The target is a DUF1127 domain-containing protein from Rhodobacterales. Its binding site is mostly helical, with nonpolar side chains set among charged ones.

Target sequence: MAYVSNSAPQFAGLMARLHNLRDALRTRMAQHARYRQTRDELQALSSRELADLGIHRSEIARIAHEAARGI

The starting design is an 82-residue minibinder: MSLEKLQENVLKKAKSFDEEKIEKFARMFGRLFAARAKSLDEESEKKVRKMFEKFLEKAKKKGLVDEKIVDEIYEEFVELLN

Folding the sequences together gives this model.
């Protein structure tokens, strides 16, 4: 069975796409802020503190990226 | 590195960090566990939630973080899951 209603879905689709764009931008900004937050926290640790946690400095970016993905 | 190992290292090496740093680690772990949980099915999400809850209970029981702060961190974690 084919559904035939082009005018109302077309306007709803446009508004949905605009809302999705706004939400995507908001999400990207929040993700970047979270990435920087986690990165800066780990970068501020001494080498001794990182060793105690078992974190190599080369892992800091990956961990910060993972923390940001929750947004 | 696994989130479980990170939590274990903080608890094991707690005397190497002051309370402020332990609070920051706990908030960071909340972000990491929430990210992990949101990528999983409902049953796996519950397991990840329980792991973080157990960490917070241990930190509180060991006196590493004030109870008020533990409650705040848990509420932040729940908000991240939404």
């Amino acid at each position: 069975m084919a559904y035939v209603s082009n005018s109302a879905p077309q306007f709803a689709g446009l508004m949905a796409r605009l809302h999705n764009l706004r939400d995507a931008l908001r999400t990207r900004m929040a993700q970047h802020a979270r990435y920087r937050q986690t990165r800066d926290e780990l970068q501020a640790l001494s080498s001794r503190e990182l060793a105690d946690l078992g974190i190599h400095r080369s892992e800091i970016a990956r961990i910060a990226h993972e923390a940001a993905r929750g947004i | 590195m696994s989130l479980e190992k990170l939590q274990e290292n903080v608890l094991k090496k707690a005397k190497s960090f002051d309370e402020e740093k332990i609070e920051k680690f706990a908030r960071m772990f909340g972000r990491l566990f929430a990210a992990r949980a949101k990528s999983l099915d409902e049953e796996s999400e519950k397991k990840v939630r329980k792991m973080f809850e157990k960490f917070l209970e241990k930190a509180k029981k060991k006196g590493l973080v004030d109870e008020k702060i533990v409650d705040e961190i848990y509420e932040e974690f729940v908000e991240l899951l939404n």

The binder's first two helices meet a nonpolar stretch of the target that includes Leu45, Leu53 and Ile63, along with the acidic Glu41, Glu49, Asp52 and Glu66. All structures and binding effects here are computed predictions, not measurements.

## R36H

Is the R36H candidate worth synthesizing for tighter binding? No, it is predicted to bind worse. Binder Arg36, in helix 2, forms a salt bridge with target Glu66, which a shorter, mostly neutral histidine is unlikely to reproduce. The candidate cannot be placed reliably on the target, so the cause is uncertain. Arg36 stays.

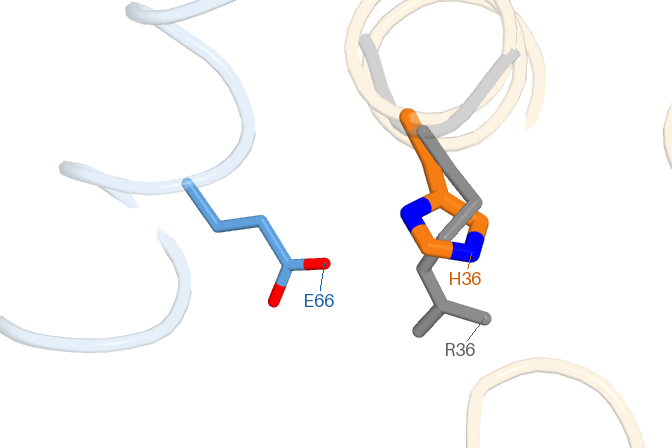
R36H laid onto the earlier design's pose, with the old side chain gray, the new one orange and target Glu66 blue. Only one of the repeated predictions is pictured each time, with dashes for its possible hydrogen bonds; the description keeps to bonds found in a majority of the models.

## F25L

What does F25L do to binding? It strengthens predicted binding. In binder helix 2, Phe25 rests against target Leu45 and Leu53, whereas leucine meets only Leu53. The smaller nonpolar side chain may fit more comfortably, though the contacts alone do not explain the gain. This becomes the best design so far.

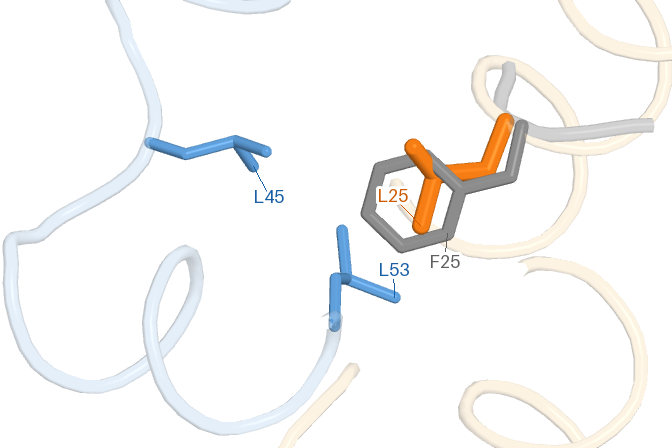
F25L with target Leu45 and Leu53.

## K13Q

Is binding lost with K13Q? Yes, modeled binding declines. Both lysine and glutamine at this helix 1 position lie against target Asp52. The swap removes a positive charge beside that acid, which plausibly accounts for the loss. The binder keeps Lys13.

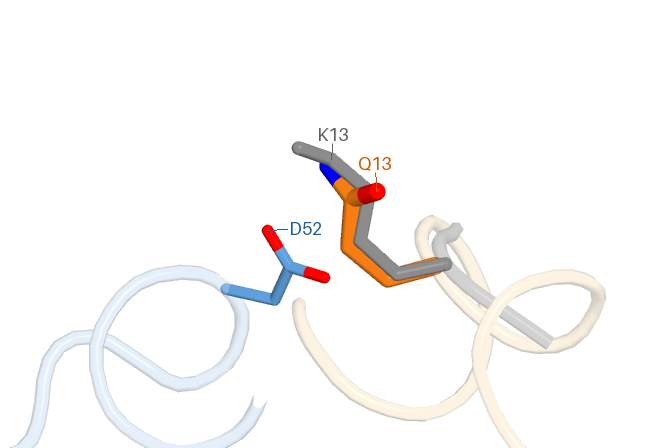
K13Q with target Asp52.

## M1S

Does M1S impair binding? No, predicted binding is left intact. The binder's first residue, Met1, touches target Gly54, while serine finds no lasting partner. That contact seems to matter little, and the swap is not adopted.

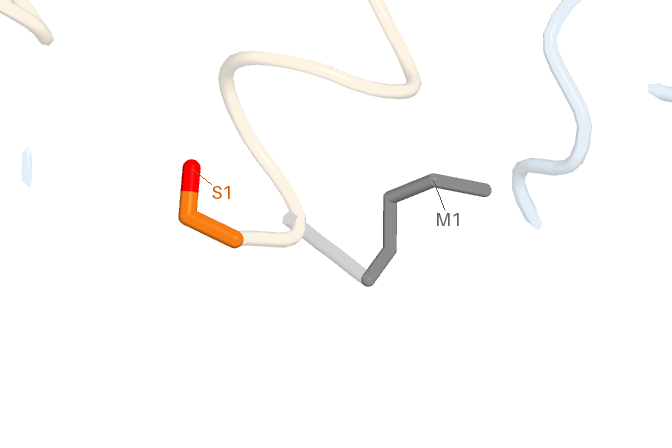
M1S with the old binder laid onto the new pose and no target residue near enough to draw.

## L80Y

Is L80Y worth making for a tighter complex? No, it is expected to bind worse. Leu80, in binder helix 4, only grazes target Arg34 and Gly70, while tyrosine presses against Arg34. The bulky ring may fit poorly at this edge despite the closer contact. Leu80 stays.

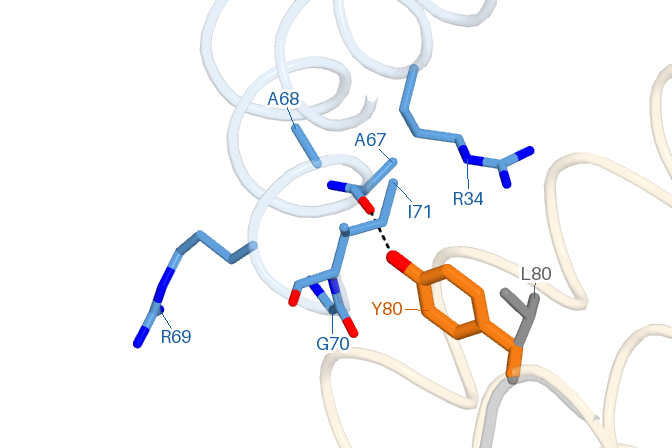
L80Y with target Arg34 and Ala67 through Ile71.

## K24M

What does K24M do to binding? It strengthens binding in the model. Lys24, in binder helix 2, has no consistent target contact, but methionine settles against target Glu41 and Leu45. Its flexible, uncharged chain probably extends the nonpolar interface over the leucine and the glutamate's carbon stem. K24M joins F25L in the best design so far.

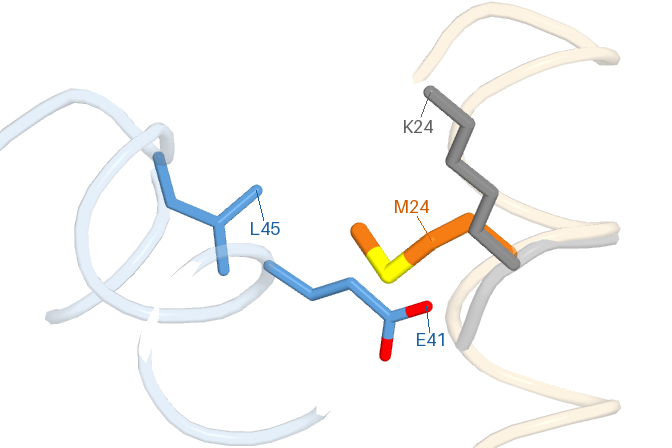
K24M with target Glu41 and Leu45.

## K62R

Is binding lost with K62R? No, it is predicted to be preserved. Neither side chain at this helix 3 position engages the target, and the charge is unchanged. The binder retains Lys62.

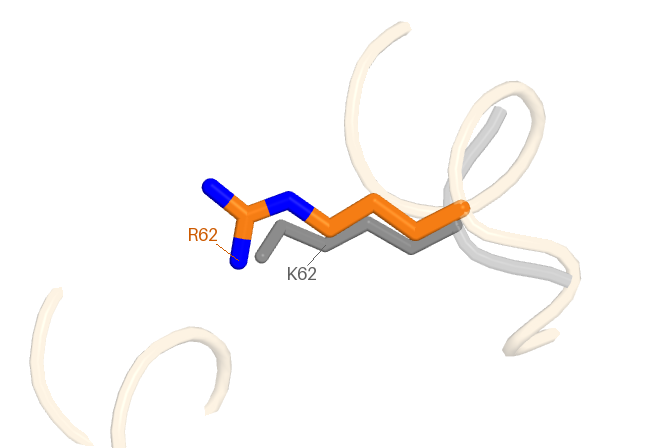
K62R, with no target residue close enough to show.

## S16D

Does S16D impair binding? No, computed binding stays about level. Ser16, in binder helix 1, hydrogen-bonds to target Asp52. Aspartate instead forms a salt bridge with target Arg48 while bringing negative charge against Asp52. Attraction and repulsion may cancel, and Ser16 stays.

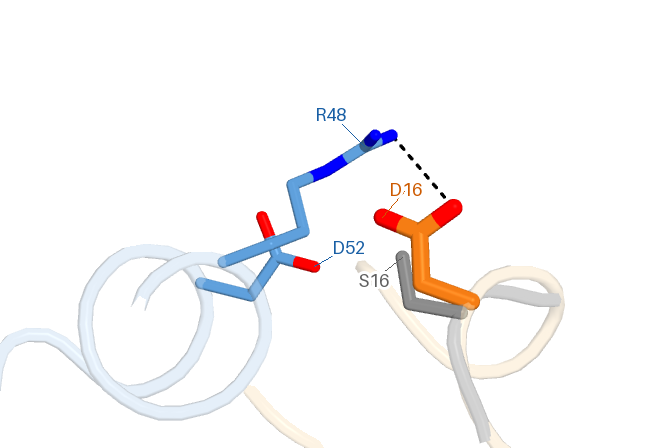
S16D with target Arg48 and Asp52.

## M24H

Is M24H worth synthesizing for stronger binding? No, its predicted binding is far worse. Histidine keeps methionine's contact with target Glu41 but loses Leu45. Elsewhere, binder Leu25, Arg31 and Leu32 lose their packing with target Leu53, Arg34 and Ile63, respectively, while new contacts form with target Glu41, Gln37 and Arg34. A polar ring seems to suit this spot poorly and to unsettle the wider nonpolar interface. Met24 is kept.

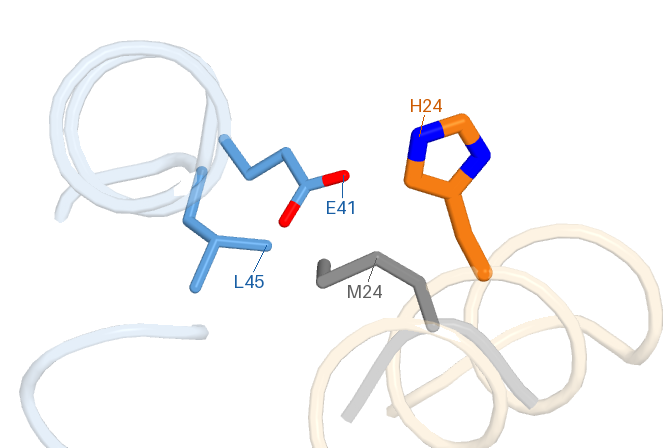
M24H with target Glu41 and Leu45.

## S39G

What does S39G do to binding? Nothing notable; predicted binding holds steady. Neither residue at this helix 2 position maintains a target contact. Binder Lys38 gains some packing against target Gly70 without evident benefit, so the swap is dropped.

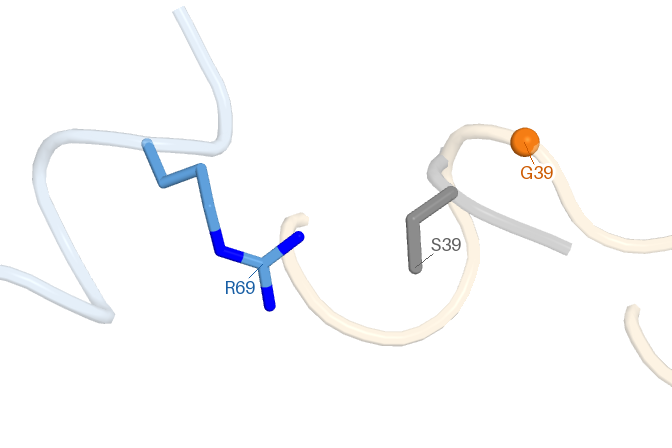
S39G with target Arg69.

## L6S+L32W

Is binding lost with L6S+L32W? No, the model preserves it. In binder helix 1, Leu6 touches target Leu53 and Ile55; serine gives up Ile55 but stays against Leu53 and hydrogen-bonds to its backbone. In helix 2, Trp32 keeps leucine's contacts with target Ile63, Glu66 and Ala67 and adds a hydrogen bond to Glu66.

Among other shifts, binder Leu3 reaches target Ile63, and binder Arg36 loses its salt bridge. The swaps could each be neutral or could offset one another. Neither is carried forward.

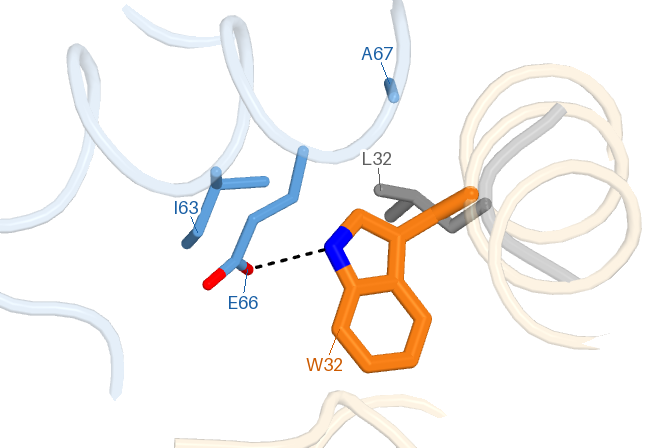
L32W with target Ile63, Glu66 and Ala67.

## A37S

Does A37S impair binding? No, binding is expected to remain intact. Neither alanine nor serine at this helix 2 position holds on to the target. The bridge from binder Arg36 to target Glu66 again disappears without a net cost, suggesting that its loss alone does not explain R36H. Ala37 stays.

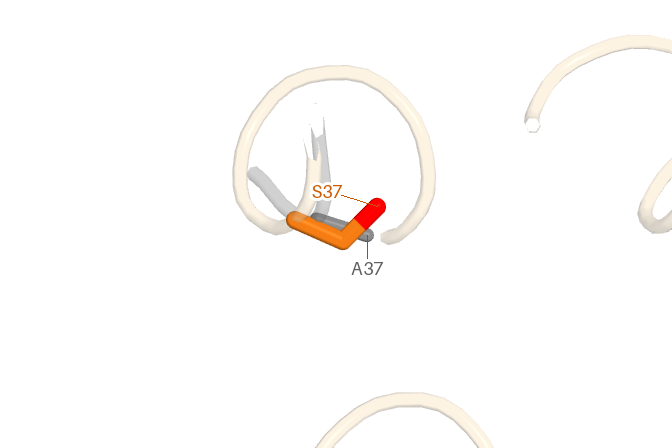
A37S, with no target residue within drawing range.

## A35S

Is A35S worth making to tighten binding? Probably not; predicted binding looks unchanged. Ala35, in binder helix 2, brushes target Glu66, Ala67, Arg69 and Gly70. Serine hydrogen-bonds to the backbone of Glu66 and Gly70, which may only repay the cost of taking its hydroxyl out of water. The swap is set aside.

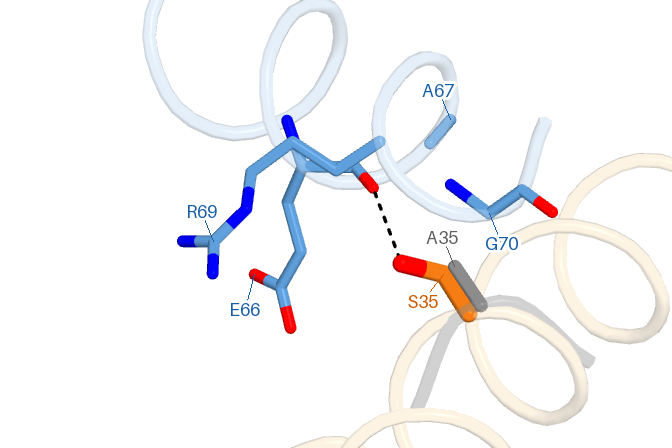
A35S with target Glu66, Ala67, Arg69 and Gly70.

## S16R

What does S16R do to binding? Very little, according to the prediction. Arginine trades serine's hydrogen bond to target Asp52 for a salt bridge, but sits near the positive target Arg48. As with aspartate, the new charge meets both an attractive and a repulsive neighbor, which may be why neither helps. The binder keeps Ser16.

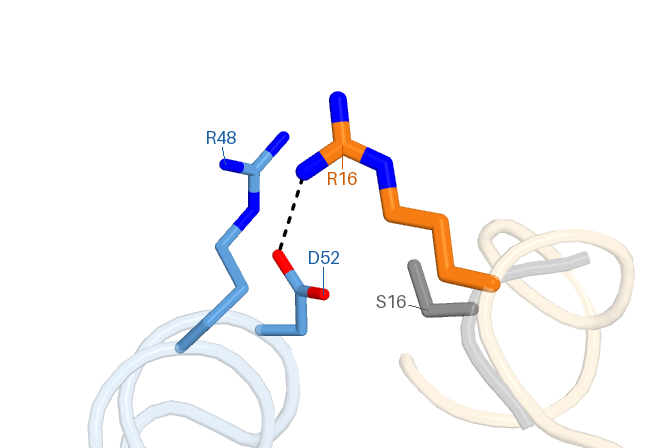
S16R with target Arg48 and Asp52.

## K21Y+L80F

Is binding lost with K21Y+L80F? Yes, predicted binding falls sharply. In binder helix 2, Tyr21 still touches target Leu45 but lacks lysine's salt bridge to target Glu49. Binder Phe80 leans on target Arg34, which leucine only skims, and binder Met1 moves from target Gly54 to Ile63. Both the lost charge pair and the ring at position 80, which recalls L80Y, could contribute, but their shares cannot be separated. Both swaps are dropped.

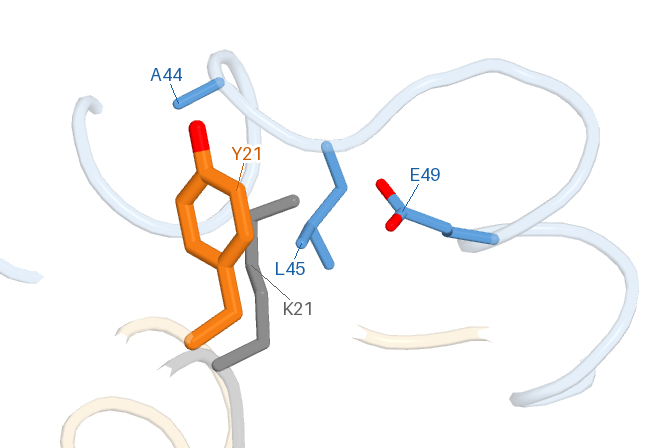
K21Y with target Ala44, Leu45 and Glu49.

## L32V

Does L32V impair binding? Yes, modeled binding is impaired. Valine still meets target Glu66 and Ala67 but no longer reaches Ile63. Leucine and tryptophan both span that distance, so reach probably matters here. Binder Leu32 stays.

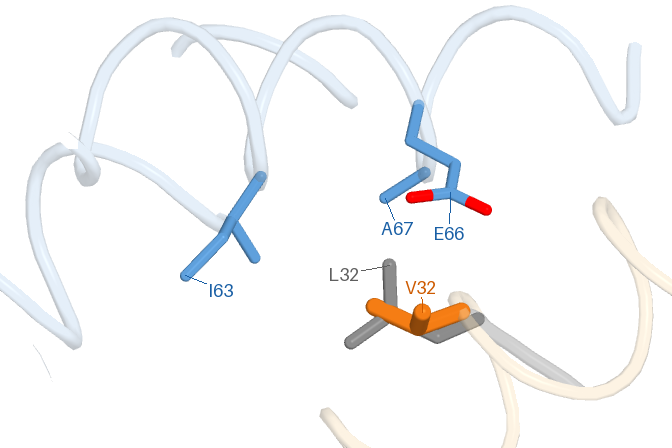
L32V with target Ile63, Glu66 and Ala67.

## M1P+M28V

Is M1P+M28V worth synthesizing for tighter binding? Likely yes, since predicted binding improves. Binder Met1 lies against target Gly54, whereas proline only brushes Gly54 and Glu59. In binder helix 2, Val28 keeps methionine's contact with target Thr38 but loses Leu42, and nearby binder Arg31 now reaches target Ala67. A smaller residue may let the helix settle differently, but neither swap is tested alone, so the gain belongs to the pair. Both are kept.

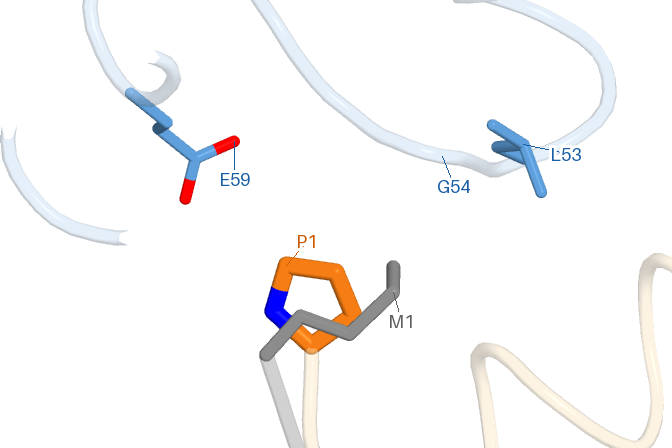
M1P with target Leu53, Gly54 and Glu59.

## The resulting design

Which candidate is best overall? It is M1P+K24M+F25L+M28V, which is predicted to bind far better than the starting design and has a confidently modeled interface.

Final sequence: PSLEKLQENVLKKAKSFDEEKIEMLARVFGRLFAARAKSLDEESEKKVRKMFEKFLEKAKKKGLVDEKIVDEIYEEFVELLN

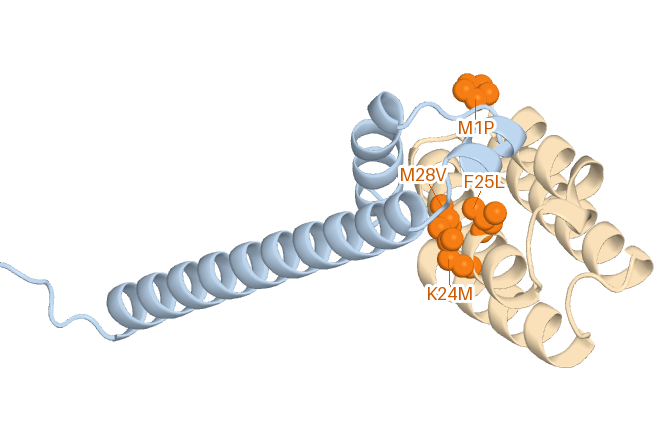
The final complex, with the target pale blue, the binder pale orange and the side chains changed from the start as orange spheres.

What does this target want from a binder? The predictions favor a nonpolar face on binder helix 2: Met24 against target Glu41 and Leu45, Leu25 against Leu53, and Leu32 reaching Ile63. Compact Val28 meets target Thr38 and is favored together with Pro1. Binder Leu6, Asn9 and Phe17 also surround target Leu53.

Around that face, the models favor positive side chains opposite the target's acids, notably binder Lys13 at Asp52 and probably Lys21 at Glu49. Binder Arg31 pairs with target Glu41, and binder Lys38 hydrogen-bonds to the backbone of target Gly70, though neither is varied. Arginine is preferred to histidine at binder position 36, even though its salt bridge does not persist.

The predictions argue against histidine at binder position 24, shortening position 32, removing the charge at 13 and, probably, placing an aromatic ring at 80. A charge at 16 or extra hydrogen bonds at 35 bring no expected gain, so how well a side chain fits appears to matter more than how much it touches.